Side-chain edits in a minibinder against RsfS

The target was RsfS, a ribosomal silencing factor that keeps bacterial ribosomal subunits from joining. Its binding site spanned strands bearing both hydrophobic and charged side chains, together with neighboring loops and a helical stretch.

Target sequence: MTSQEILDFTTKAISDRHGEDTEAYDMRGVSILADYYVITSAGSNRQLHAIVNSIVDAAHENNYTDYRIEGTRDSNWLLLDLGDVVVNVFTKEAREFYNLEKLWANGKQIELKED

Starting minibinder, 75 residues: SPDLKNPYAKEMARMLQAPEIDGPKVIKILLQHADELTLEELEELYKIAMEAAKGGSPRIKQFASMLRNVMKMLQ

Computed backbone of the complex, before any changes:
Amino acid sequence: MTSQEILDFTTKAISDRHGEDTEAYDMRGVSILADYYVITSAGSNRQLHAIVNSIVDAAHENNYTDYRIEGTRDSNWLLLDLGDVVVNVFTKEAREFYNLEKLWANGKQIELKED
Amino acid sequence: SPDLKNPYAKEMARMLQAPEIDGPKVIKILLQHADELTLEELEELYKIAMEAAKGGSPRIKQFASMLRNVMKMLQ
Repeated sequence: MTSQEILDFTTKAISDRHGEDTEAYDMRGVSILADYYVITSAGSNRQLHAIVNSIVDAAHENNYTDYRIEGTRDSNWLLLDLGDVVVNVFTKEAREFYNLEKLWANGKQIELKED
Repeated sequence: SPDLKNPYAKEMARMLQAPEIDGPKVIKILLQHADELTLEELEELYKIAMEAAKGGSPRIKQFASMLRNVMKMLQ
């Protein structure tokens, strides 16, 4: 499965669960550890987990099982590592606190497809 | 290994070598202090982070990637 295909089902799954302020960054030529970084916001811990579960379900629908999730049930920040695509899902307050996008400045922000 | 002089570089190096790594905290320290680090310190931290990432933690892999991006911003 190409990294673009993983990015596509990921961003659709986020949109299906109403992730807010979703941004994706093309990190090819900048990072050797992943092709794309995605960040999105949830209004609650419940919605944060719904977004992550939506991505996992989409991965399974595409026969993609090579992923890891890091973070606890109580977390305000979950990381989903899909290999070539890394997804950071934050509550709104945690996103502002960590401001992860600051360190992706050399990545090219991607126009996300509408579904 | 080289003597890291910046106290935040020292703290991140210590955390990355601990039995359990607090990924969110080490990332926050980098986000707050990256512009205070020399390229030499970032290169040393990158080596330590890549070694720590062999444990398989996706969050430590992300930290190493962030270090690499900061290093590229200085070049």

The binder met this site mainly through helices 2 and 4. Each candidate carried one edit to the parent, meaning the best design up to that point. Nothing was measured experimentally; all structures and binding effects were computational predictions.

1. The call for R to F at position 59 was a large rise in predicted binding. In helix 4, arginine had rested against target E70, W77 and L79. Phenylalanine kept those contacts and a backbone hydrogen bond to E70, and also reached target G71. An uncharged aromatic ring probably suited the hydrophobic strand surface better than a charged side chain. This candidate became the parent.

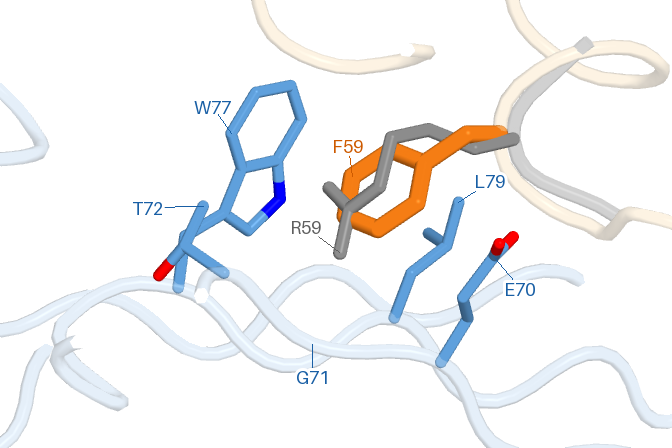
R to F at position 59, with the old side chain gray, the new one orange and target E70, G71, T72, W77 and L79 blue. Here and below, any dashes link polar atoms that lie close in one sampled model; the description keeps to bonds found in a majority of the models.

2. For P to N at position 58, the computed verdict was detrimental. Proline, early in helix 4, had lain against target R68, E70, L79 and D81. Asparagine touched target L79 and V86 and made a backbone hydrogen bond to E70, while the whole binder shifted. The rigid proline ring may have helped seat the helix, and it was retained.

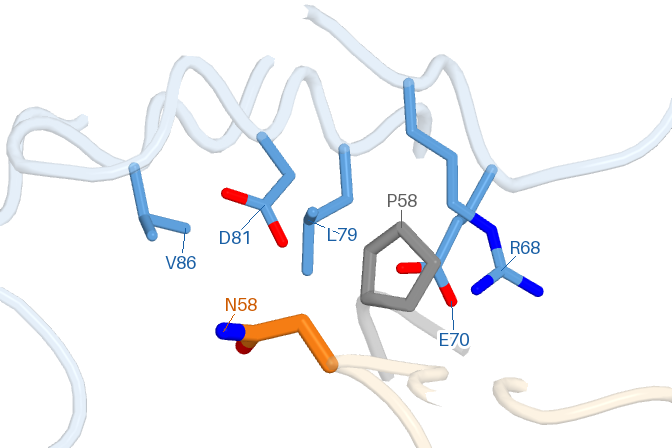
P to N at position 58, with target R68, E70, L79, D81 and V86.

3. Relative to the parent, F to H at position 59 weakened the predicted association. Histidine still met target W77 and L79 and added a hydrogen bond to E70, but lost G71. The added bond apparently could not make up for a smaller, more polar ring, so phenylalanine stayed.

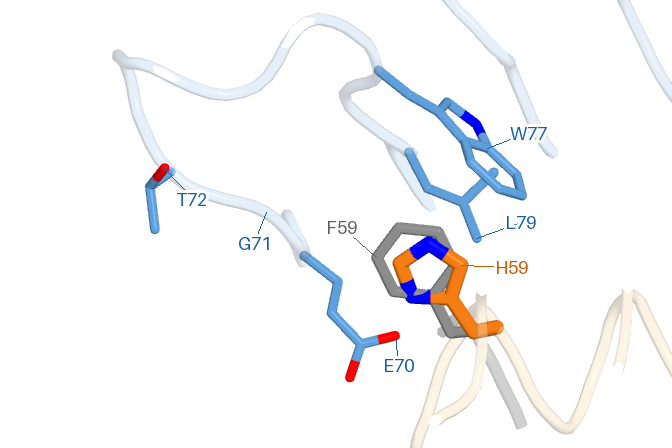
F to H at position 59, beside target E70, G71, W77 and L79.

4. Changing Q to S at position 62 brought a predicted loss in complex formation. Glutamine had reached from helix 4 to target Y37 and L79 and hydrogen-bonded to N88. Serine only grazed L79 and was probably too short to span the gap. The edit was dropped.

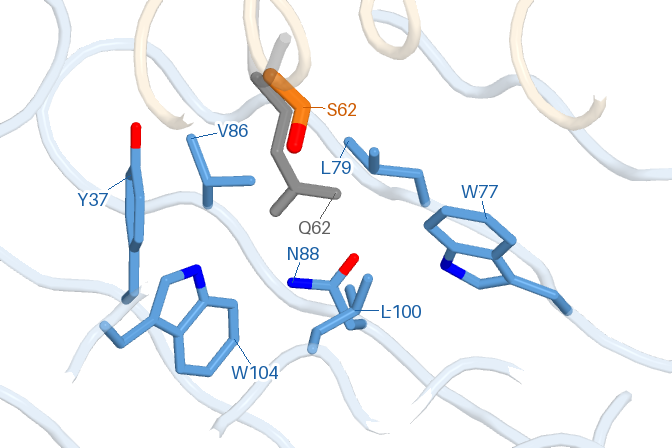
Q to S at position 62, with target Y37, L79 and N88.

5. With L to Y at position 30, the candidate was modelled as a looser binder than the parent. Either residue, on helix 2, touched target L103, so the larger ring found no new partner. Contacts changed elsewhere, including loss of the hydrogen bond from binder K61 to the target L33 backbone. The extra bulk may have disturbed the fit, and leucine was kept.

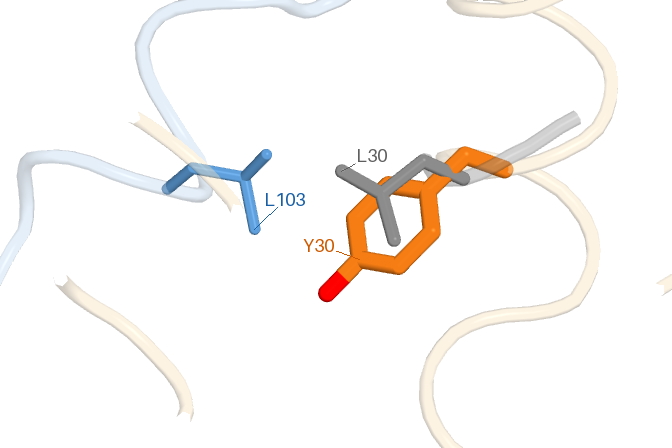
L to Y at position 30, next to target L103.

6. Predicted binding after P to D at position 58 trailed far behind the parent's. Unlike proline, aspartate formed a salt bridge with target R68, but it also put negative charge near target E70 and D81. Binder K61 lost its own salt bridge to D81. Repulsion and the loss of the proline ring plausibly outweighed the new pairing, and the parent stood.

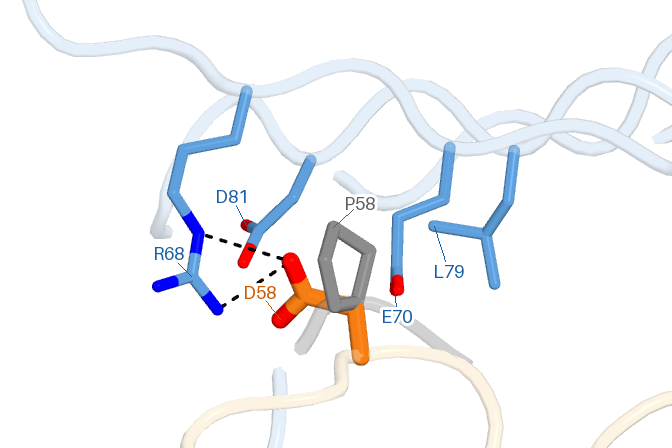
P to D at position 58, among target R68, E70, L79 and D81.

7. For L to Y at position 31, predicted binding was essentially flat. Leucine, on helix 2, had contacted target L100 and L103, with a backbone hydrogen bond to K102. Tyrosine instead hydrogen-bonded to target N99 and leaned on N99, K102 and L103. The gains and losses seemed to cancel, and the edit was not kept.

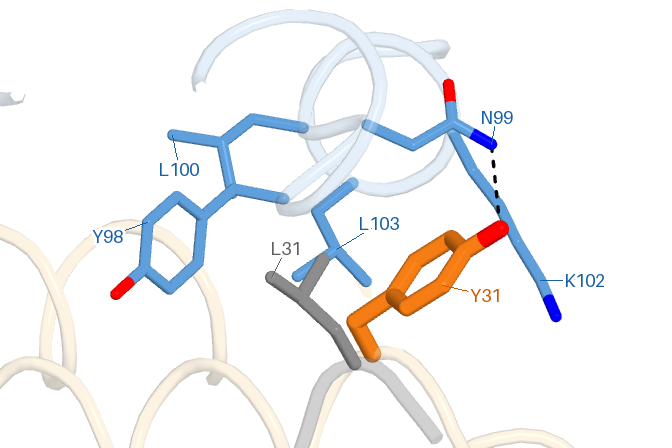
L to Y at position 31, with target N99, L100, K102 and L103.

8. The edit K to L at position 61 was computed to be detrimental. From helix 4, lysine had made a salt bridge with target D81 and hydrogen bonds to the backbones of target L33 and G83. Leucine could form none of these and scarcely reached L33 or D81. Those missing polar links probably explained the decline, so lysine remained.

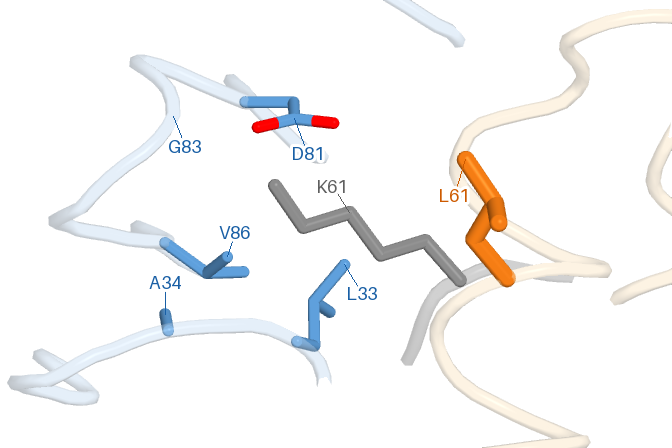
K to L at position 61, near target L33, D81 and G83.

9. Compared with the parent, R to E at position 68 strengthened the modelled association. The binder's arginine, on helix 4, had only brushed target V30. Glutamate hydrogen-bonded to target S31 and the I32 backbone, and settled against S31 and L33. This loop appeared to offer hydrogen-bond donors that a carboxylate could use. The candidate became the parent, carrying F59 and E68.

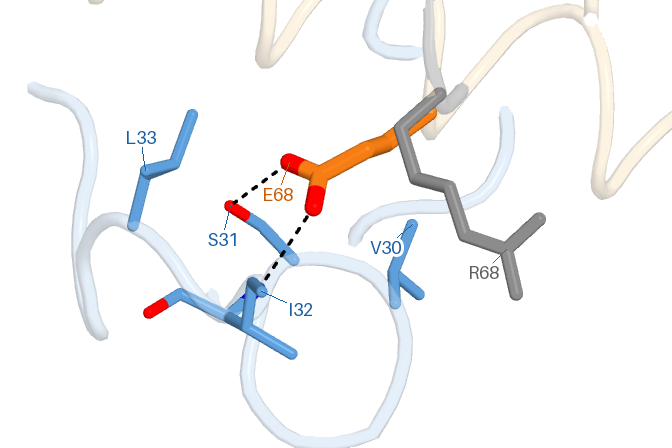
R to E at binder position 68, with target V30, S31, I32 and L33.

10. Changing M to L at position 66 made no appreciable difference to predicted complex formation. Methionine, on helix 4, had touched target L103 and W104, and leucine added L100. Either hydrophobic side chain seemed adequate for this patch, so the parent kept methionine.

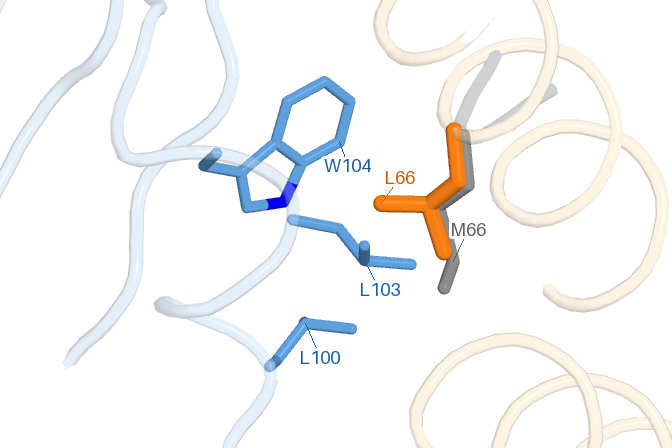
M to L at position 66, beside target L100, L103 and W104.

11. With P to L at position 24, the candidate was predicted to bind far more loosely than the parent. Proline, in helix 2, had sat against target T72 and W77, whereas leucine reached only W77. Binder K28 also lost its packing and hydrogen bond with target F97. Proline may have held this part of the helix in place, and it stayed.

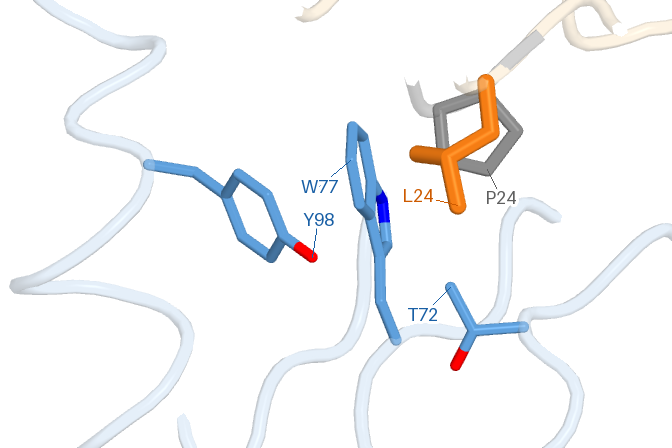
P to L at position 24, with target T72, W77 and Y98.

12. Computed binding after G to S at position 56 resembled the parent's. This loop glycine had hydrogen-bonded through its backbone to target R68. Serine preserved that bond and added another, along with some packing on the same arginine. The contacts did not explain the lack of benefit, and the edit was set aside.

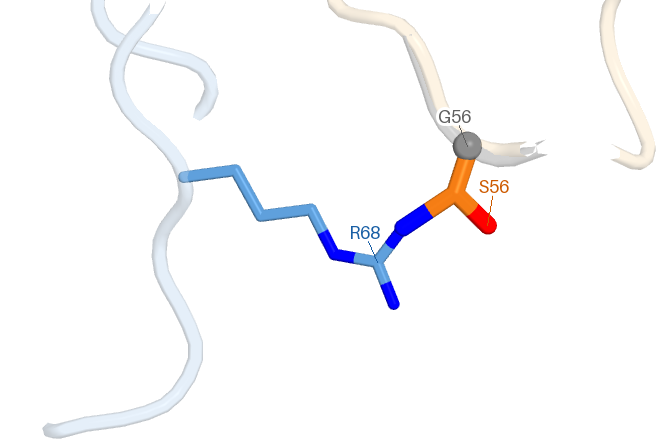
G to S at position 56, next to target R68.

13. For L to V at position 31, predicted binding went up. Valine kept target L103 and the backbone hydrogen bond to K102, and traded L100 for packing on N99 and K102. Nearby, binder I27 reached target L100 and binder A34 reached target L103. Tyrosine had also touched N99 and K102 without benefit, so the smaller valine may have helped by letting helix 2 sit closer. The edit was carried forward.

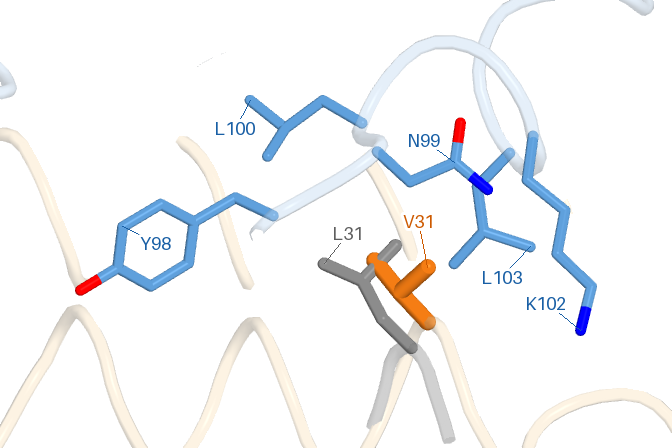
L to V at position 31, among target N99, L100, K102 and L103.

14. The computed verdict on Q to D at position 32 was inconsequential. Both side chains, on helix 2, made only glancing contact with target K102. Aspartate formed no salt bridge with that lysine, suggesting that the position was too peripheral to exploit the charge. Glutamine was retained.

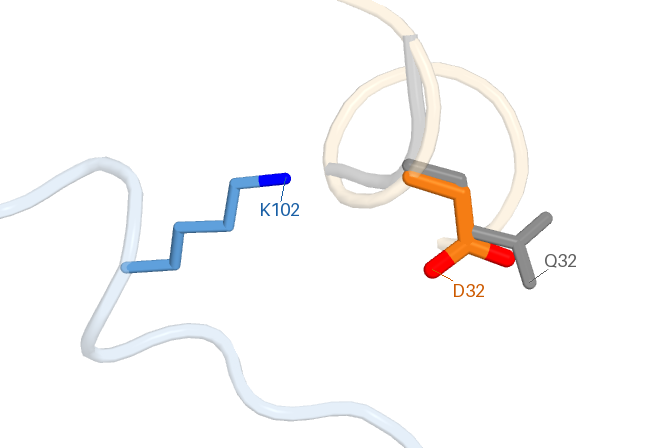
Q to D at position 32, with target K102.

15. Relative to the parent, K to R at position 72 left the predicted association about the same. Both long, positive side chains lay against target V30 from helix 4. Arginine's different tip apparently offered nothing extra, and lysine stayed.

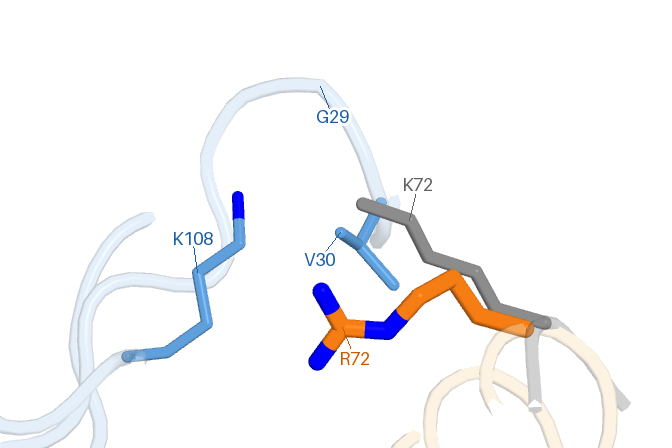
K to R at position 72, near target G29, V30 and K108.

16. Changing F to E at position 59 caused a large predicted loss in complex formation. Phenylalanine had covered target E70, G71, W77 and L79. Glutamate held no consistent contact, and the binder adopted a different pose. A negative charge was probably poorly tolerated on a hydrophobic patch beside the acidic E70. The edit was rejected.

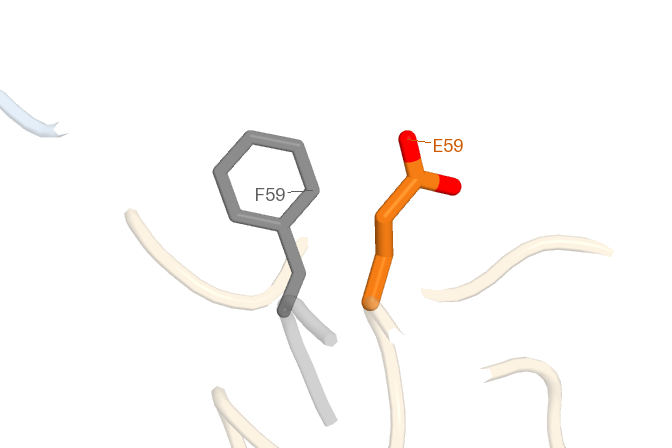
F to E at position 59, with the old binder laid onto the new pose and no target residue drawn.

The best design overall was candidate 13, which combined R to F at position 59, R to E at position 68 and L to V at position 31. Its predicted binding was far better than that of the starting design, and its interface was modelled with confidence.

Final sequence: SPDLKNPYAKEMARMLQAPEIDGPKVIKILVQHADELTLEELEELYKIAMEAAKGGSPFIKQFASMLENVMKMLQ

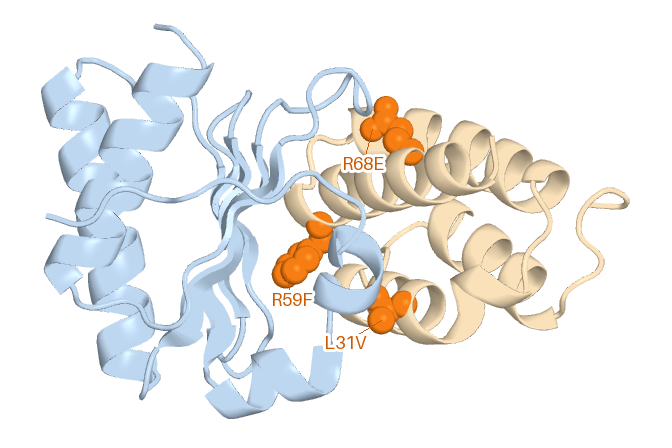
The final complex, with the target pale blue, the binder pale orange and side chains that differ from the start as orange spheres.

Against the RsfS strands, the predictions favored a nonpolar aromatic ring at binder position 59, lying on target W77 and L79. Along the same helix they favored polar side chains able to reach specific partners: K61 for target D81, Q62 for target N88, and E68 for target S31 and the I32 backbone. Around target L103 they favored hydrophobic residues of modest size, with leucine at binder position 30, valine at 31, and methionine or leucine at 66. Proline was preferred at positions 24 and 58 over the replacements tried.

The predictions argued against acidic residues at binder positions 58 and 59, a bulky ring at 30, a nonpolar residue at 61 and a short side chain at 62. The edits at 32, 56 and 72 mattered little. An added hydrogen bond or salt bridge did not by itself improve predicted binding, so each should be weighed against the packing it displaces and the charges around it.